The target is a DUF3892 domain-containing protein from Micromonosporaceae, possibly just one domain of it. The binder, a nanobody, meets a site made of strands and adjoining loops.

Target: MSVTTRQDQMVDPTPATDKKNVESAVVEGRTLELRVGNINGVQHVWTRLTEPKPGDVIWIERTTDGGAHWKAFGKRTITAGGRNYTDALRTDPSDQVRMRAHTDLKDGDAYQTAPF

Starting nanobody: DVQLVESGGGLVQPGGSLRLSCAASGRIFSTYNMGWFRQAPGKEREFIGAINRDTGKKYYALSEYGRFTISRDNSKNTLYLQMNSLRPEDTAVYYCAATRDSSMSFSDVYDYWGQGTLVTVSS

A model of the two together, with the target as the first chain:
Amino acid sequence: MSVTTRQDQMVDPTPATDKKNVESAVVEGRTLELRVGNINGVQHVWTRLTEPKPGDVIWIERTTDGGAHWKAFGKRTITAGGRNYTDALRTDPSDQVRMRAHTDLKDGDAYQTAPF
Amino acid sequence: DVQLVESGGGLVQPGGSLRLSCAASGRIFSTYNMGWFRQAPGKEREFIGAINRDTGKKYYALSEYGRFTISRDNSKNTLYLQMNSLRPEDTAVYYCAATRDSSMSFSDVYDYWGQGTLVTVSS
Repeated sequence: MSVTTRQDQMVDPTPATDKKNVESAVVEGRTLELRVGNINGVQHVWTRLTEPKPGDVIWIERTTDGGAHWKAFGKRTITAGGRNYTDALRTDPSDQVRMRAHTDLKDGDAYQTAPF
Repeated sequence: DVQLVESGGGLVQPGGSLRLSCAASGRIFSTYNMGWFRQAPGKEREFIGAINRDTGKKYYALSEYGRFTISRDNSKNTLYLQMNSLRPEDTAVYYCAATRDSSMSFSDVYDYWGQGTLVTVSS
């Protein structure tokens, strides 16, 4: 297992392998997704929003204390033709480290997934 | 002081509907963000959704349950949770809560909690 990715370091998930959704939901015509994949042999997660509208905001939240506190990472306002996913954070085998996907829709409500 | 009072819980068959109410003091209702949480036996308290007091923007946990809708009636200082197509896994105690914090999904930032109302979904 590579440990070169630090806990707070975000990386571009575009080249990740074995990508899949671990959580997803349709919200106001978009699909909010918590994505997982492998980057240099290390599992990472990130937020994606499919069918977005310009102005929709996405980010990922992480807890390191079993859900008592959550910190936001990788906030991105989606532009027309722009990237619809955040950068990725590495996962951790501890059940104290969990992630969840977030969106705040420009002309709609805000949503979060269940944590992974 | 009793600031928040939930009502409307009960026994319902799968596929049924319930509307939960949370009556709040005028001071709490007018100055706090308000939200709904639930806790099933042996599980952690789970965020359902909340309304930002100032903007009216709603914040929902994963909408795979797209069956739950939050609303409010400002004339009655009351928050609602409409629950449709109920399933046995929705069985829990449902709590109304209030916070001034913008991080409305975090239960530990909530200053006021109701007593809870039990919803049982059983075939």

All structures and binding outcomes here are computed, not measured. Numbering runs sequentially along each chain, not by an antibody scheme.

Initially, the binder's CDR2 loop and neighbouring framework pair backbone to backbone with target Ala110 and Gln112, while CDR3 reaches target Glu61 and Trp70. Each trial makes swaps in the incumbent, the best design so far.

## Trial 1

Binder Lys58 contacts target Asp109 and Ala110, while binder Tyr59 hydrogen-bonds to target His102. Is K58R+Y59I likely to hurt the interaction?

Result: No, it should help, and this becomes the incumbent. Binder Arg58 gains a salt bridge to target Asp109, plausibly outweighing the lost tyrosine hydrogen bond, though neither swap is isolated.

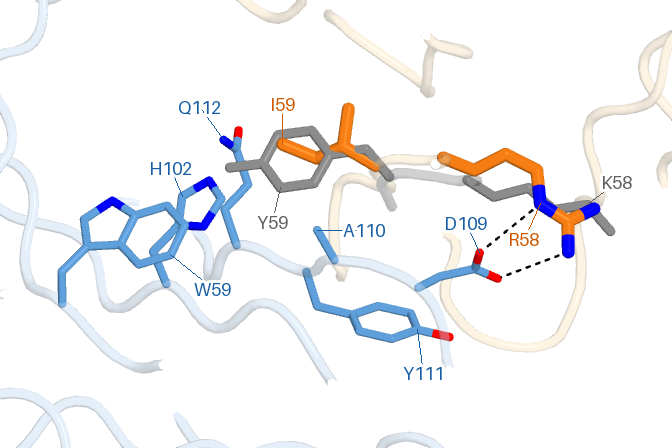
K58R+Y59I, with old side chains gray, new ones orange, and target residues including His102, Asp109 and Ala110 blue. Throughout, dashed lines are the polar contacts of just the one model drawn; the text follows the consensus of the predictions, so the two can differ.

## Trial 2

Binder Lys57 and Arg58 form salt bridges with target Asp104 and Asp109, respectively. Does K57F+R58E improve on the incumbent?

Result: No, predicted binding declines sharply, and no reliable pose emerges. Removing both positive charges and adding a negative one probably suits this acidic patch poorly.

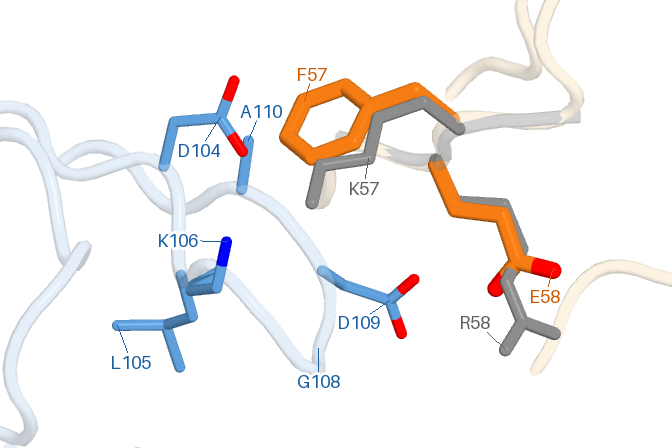
K57F+R58E laid onto the incumbent's pose, beside target Asp104 and Asp109.

## Trial 3

Assume K57Y+R58S replaces those same two salt-bridging residues. Is binding predicted to drop?

Result: Yes, it is predicted to drop steeply, leaving the binder's placement uncertain. Neutral hydroxyl groups apparently cannot stand in for the two charges.

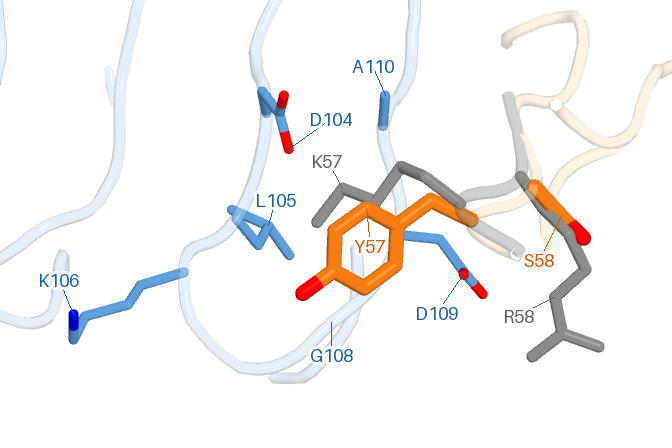
K57Y+R58S laid onto the incumbent's pose, near target Asp104, Gly108 and Asp109.

## Trial 4

Binder Lys57 also hydrogen-bonds to the backbone of target Leu105 and Gly108, while binder Ile59 rests against target His102 and Ala110. Is K57V+I59F likely to hurt?

Result: Yes, it likely hurts badly, with no dependable pose. Valine cannot make lysine's polar contacts, though phenylalanine's bulk may contribute too.

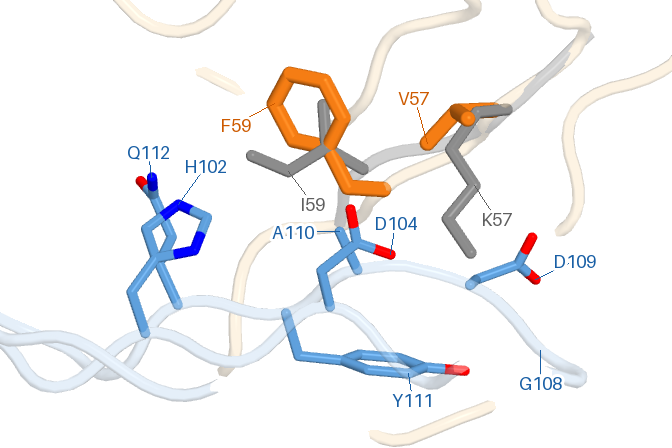
K57V+I59F laid onto the incumbent's pose, by target His102, Asp104 and Ala110.

## Trial 5

Binder Lys57 holds target Asp104, and binder Phe106, in CDR3, leans on target Trp70. Does K57N+F106L improve binding?

Result: No, modelled binding is far weaker and the pose unresolved. Asparagine is polar but short and uncharged, which may explain the loss; leucine's share is unknown.

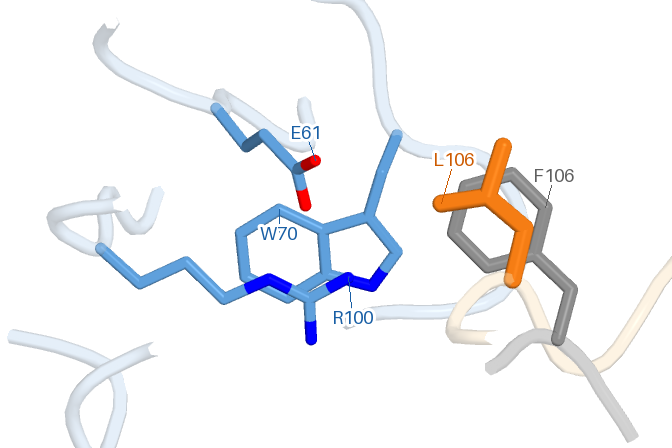
F106L with target Glu61, Trp70 and Arg100.

## Trial 6

Assume K57G alone removes the side chain that reaches target Asp104, Leu105 and Gly108. Is binding predicted to drop?

Result: Yes, a large drop is predicted, without a trustworthy pose. This isolates position 57, although glycine's flexibility could add to the cost of the missing contacts.

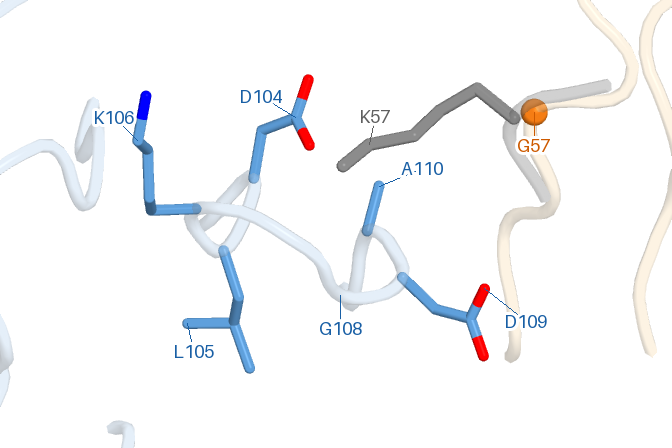
K57G with target Asp104, Leu105 and Gly108.

## Trial 7

Binder Arg58 lies against target Asp109 and pairs with its charge. Is R58M likely to hurt?

Result: Yes, it likely hurts severely, and the binder cannot be placed reliably. Methionine is long and flexible but neutral, suggesting that charge is what matters here.

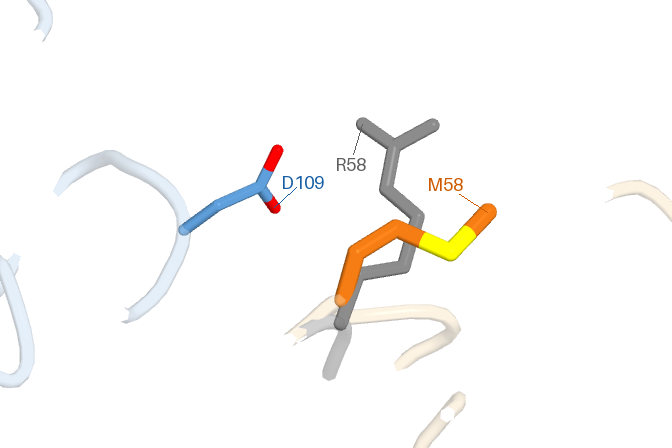
R58M beside target Asp109.

## Trial 8

In CDR3, binder Phe106 touches target Trp70, and binder Asp108 hydrogen-bonds to target His69. Does F106Y+D108E improve binding?

Result: No, predicted binding is about on a par, so the incumbent stays. The tyrosine contacts target Ala68 and Trp70, while the glutamate loses the hydrogen bond and only grazes Ala68. Gain and loss may cancel.

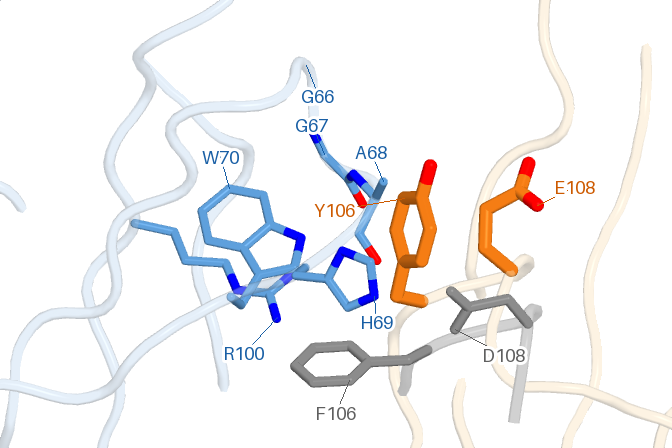
F106Y+D108E with target Ala68, His69 and Trp70.

## Trial 9

Assume K57A trims the lysine facing target Asp104 to a methyl group. Is binding predicted to drop?

Result: Yes, it is predicted to fall steeply, with no settled pose. Alanine lacks glycine's unusual flexibility, so the missing lysine contacts probably explain both outcomes.

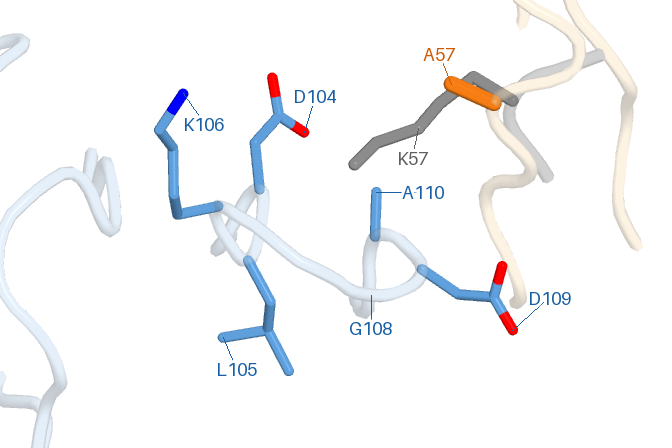
K57A near target Asp104 and Asp109.

## Trial 10

K57T offers a hydroxyl where binder Lys57 donates hydrogen bonds to the target backbone. Is it likely to hurt?

Result: Yes, the expected harm is large, and the pose is uncertain. Threonine is uncharged and probably too short to reach those partners.

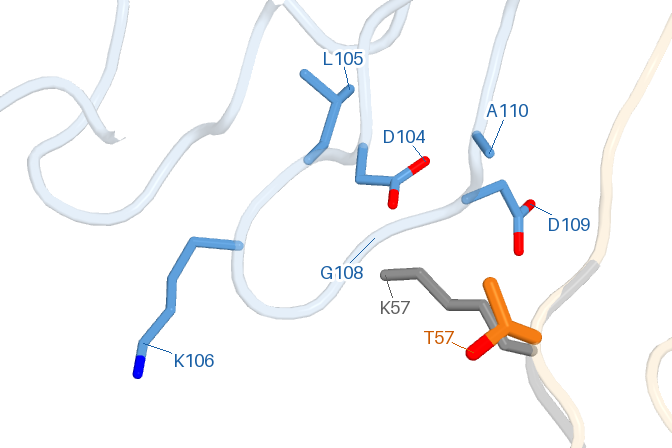
K57T with target Asp104, Leu105 and Gly108.

## Trial 11

Binder Lys57 pairs with target Asp104, while binder Ser105 only brushes target Arg100 and Gln112. Does K57Y+S105R improve binding?

Result: No, computed binding declines greatly, with no credible pose. A positive charge in CDR3 apparently cannot make up for the one removed from CDR2.

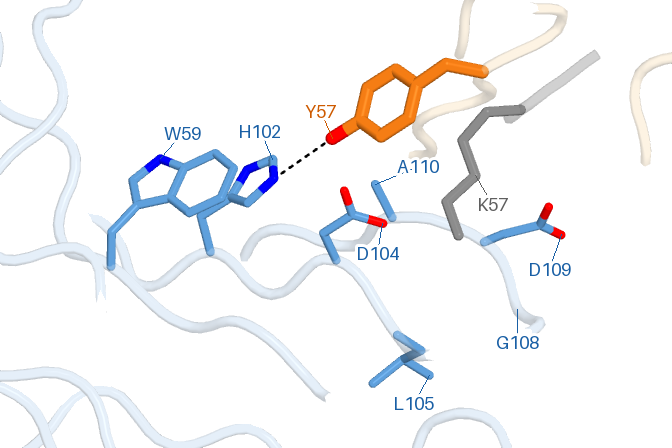
K57Y near target His102, Asp104 and Asp109.

## Trial 12

Binder Ile59 touches target His102 and Ala110; binder Val109, in CDR3, has no lasting target contact. With I59L+V109P, is binding predicted to drop?

Result: No, it is predicted to rise, and both swaps are kept. Leucine additionally reaches target Tyr111 and Gln112, proline grazes target His69, and binder Phe106 leaves target Trp70. Broader packing or a stiffer CDR3 could be responsible.

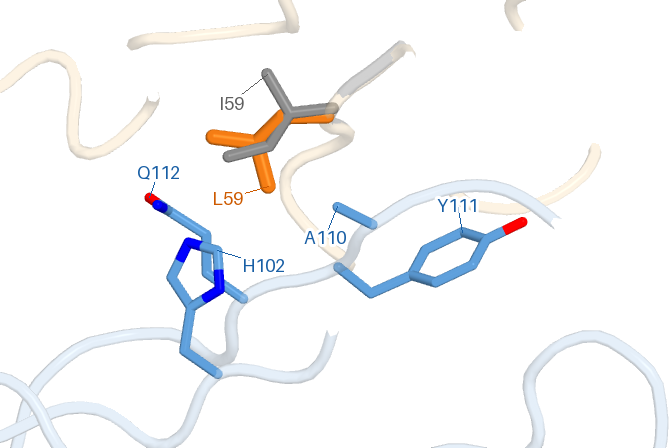
I59L with target His102, Ala110, Tyr111 and Gln112.

## Trial 13

Besides its polar bonds, binder Lys57 lies snugly against target Asp104 and Asp109. Binder Asp108 now skims target Ala68. Is K57R+D108L likely to hurt?

Result: Yes, it likely hurts. Arginine keeps the salt bridge and hydrogen bonds but loses the packing, and leucine scarcely reaches target His69. Shape may matter alongside charge, though either swap could be responsible.

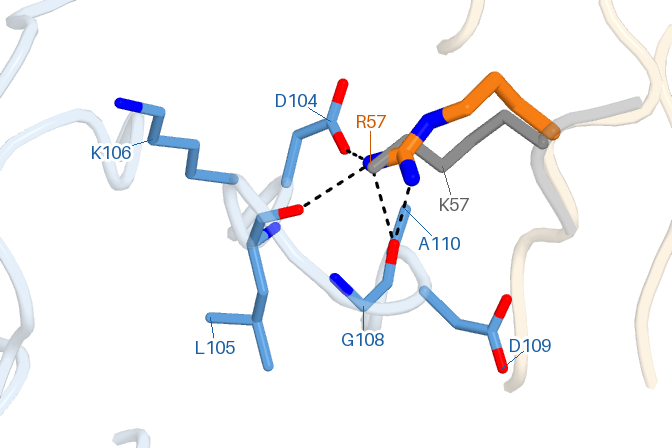
K57R with target Asp104, Leu105, Gly108 and Asp109.

## Trial 14

Binder Leu59 contacts target His102, Ala110, Tyr111 and Gln112. Does L59T improve on the incumbent?

Result: Yes, predicted binding improves, and the swap is carried forward. Threonine touches only target Ala110, but binder Met104 now meets target Asp104 and Ala110, and binder Ser107 hydrogen-bonds to target Arg100. A small polar side chain may let CDR3 settle closer.

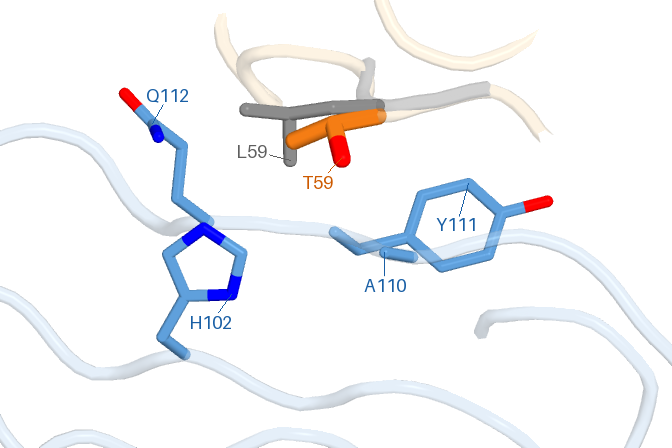
L59T with target His102, Ala110, Tyr111 and Gln112.

## Trial 15

Binder Thr59 sits on target Ala110, and binder Ser105 now hydrogen-bonds to target Trp59 and Glu61. Assume T59F+S105H is introduced. Is binding predicted to drop?

Result: Yes, the predicted drop is large. Phenylalanine still touches target Ala110, but binder Met104 no longer does. Histidine rests on target Trp59 without serine's hydrogen bonds. Crowding and lost polar contacts are both plausible causes.

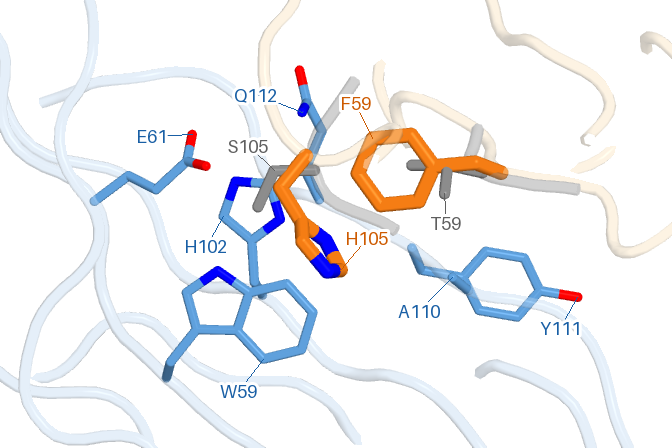
T59F+S105H with target Trp59, Glu61 and Ala110.

## Trial 16

T59V+S105L removes both hydroxyls from those same residues, beside target Ala110, Trp59 and Glu61. Is it likely to hurt?

Result: Yes, weaker binding is expected. Valine keeps target Ala110, and leucine touches target Glu61 without hydrogen bonding. Binder Met104 loses its packing, and binder Arg58 its backbone hydrogen bond to target Asp109. Since valine matches threonine's size, lost polarity or leucine's bulk may be the cause.

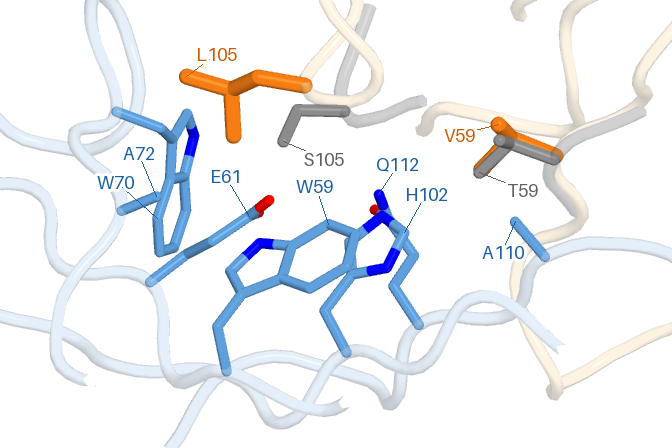
T59V+S105L near target Trp59, Glu61 and Ala110.

## Trial 17

Binder Met104 rests on target Asp104 and Ala110; its CDR3 neighbours Asp101 and Phe106 have no persistent target contact. Does D101R+M104E+F106M improve binding?

Result: Yes, modelled binding improves, giving a new incumbent. Binder Glu104 lies against target Lys71 and hydrogen-bonds to target Ala72's backbone. Binder Asp108 engages target His69 and Trp70, and binder Ser105 trades target Glu61 for Arg100. An acid near a lysine may favor this arrangement, but the other two swaps, still without steady contacts, could help indirectly.

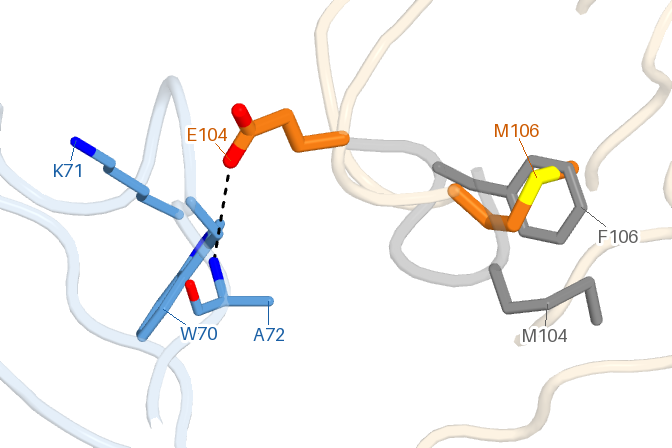
M104E+F106M by target Trp70, Lys71 and Ala72, with the old binder laid onto the new pose.

## Trial 18

Binder Glu104 holds target Lys71 and Ala72, while binder Asp108 hydrogen-bonds to target Trp70's backbone. With E104Y+D108Y, is binding predicted to drop?

Result: Yes, it is predicted to drop. Binder Tyr104 merely brushes target Lys75, binder Tyr108 finds no stable partner, and binder Tyr65, in the framework, loses target Val26. The rings seem unable to reproduce the acids' bonds to the backbone.

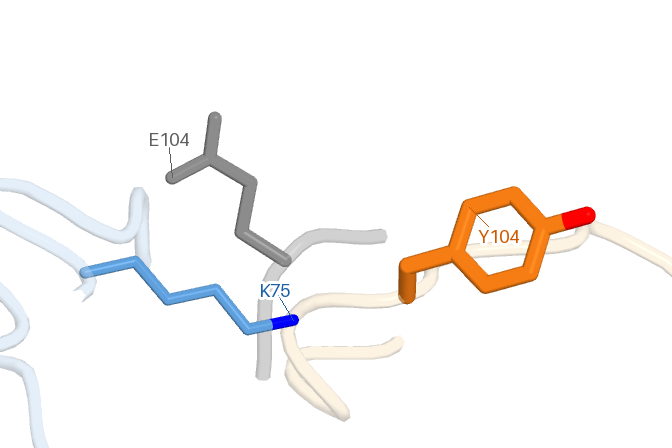
E104Y near target Lys75, with the old binder laid onto the new pose.

## Trial 19

Binder Arg58 pairs with target Asp109, and binder Glu104 adjoins target Lys71. Is R58S+E104F likely to hurt?

Result: Yes, it likely hurts greatly. Serine keeps the backbone pairing with target Ala110 but loses the salt bridge. Phenylalanine moves onto target Trp59, and binder Asp108 loses its contacts. The missing positive charge probably contributes, as with R58M.

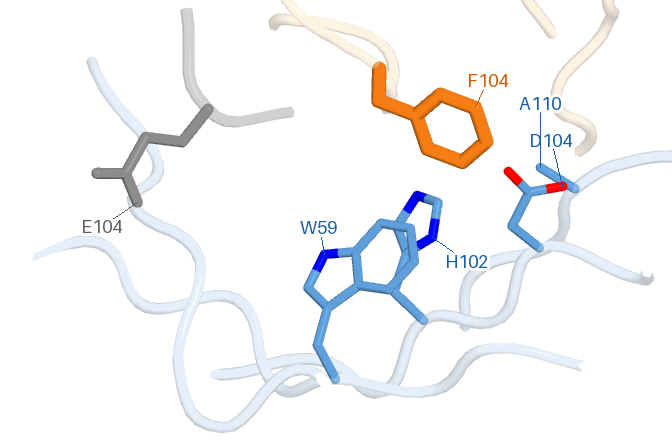
E104F near target Trp59 and His102, with the old binder laid onto the new pose.

## What the target wants

The best design comes from trial 17 and carries K58R+Y59T+D101R+M104E+F106M+V109P. It is predicted to bind far better than the starting nanobody, with a confidently modelled interface.

Final nanobody: DVQLVESGGGLVQPGGSLRLSCAASGRIFSTYNMGWFRQAPGKEREFIGAINRDTGKRTYALSEYGRFTISRDNSKNTLYLQMNSLRPEDTAVYYCAATRRSSESMSDPYDYWGQGTLVTVSS

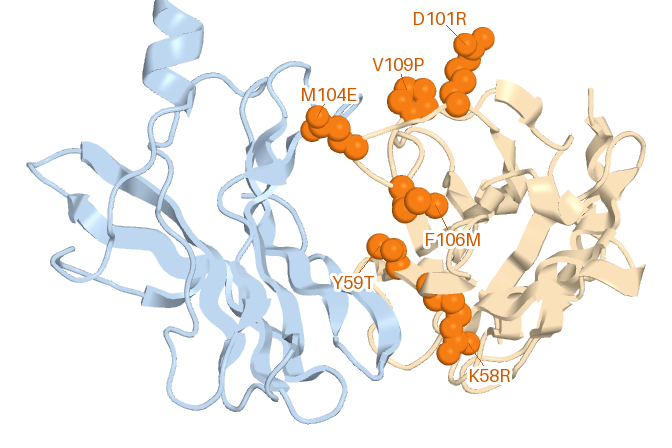
The whole final complex, with the target pale blue, the binder pale orange and side chains that differ from the start as orange spheres.

The predictions favor two positive charges in CDR2: binder Lys57 for target Asp104 and the nearby backbone, and binder Arg58 for target Asp109. Beside them they favor small, polar Thr59, even though larger residues can touch more of the target themselves. The binder's framework extends the interface: Tyr60 and Leu62 continue the backbone pairing, and Phe47 and Tyr65 add packing, although no swap tests these positions.

In CDR3, the predictions favor compact hydrogen-bonding residues: binder Ser105 and Ser107 at target Arg100, and the binder acids Glu104 and Asp108 along target His69 to Ala72, with binder Pro109 alongside. This evidence is less direct, resting on contacts and combined swaps.

The predictions argue against replacing binder Lys57, removing the positive charge at binder position 58, or putting bulky or hydrophobic side chains in place of the polar ones at binder positions 59, 104, 105 and 108.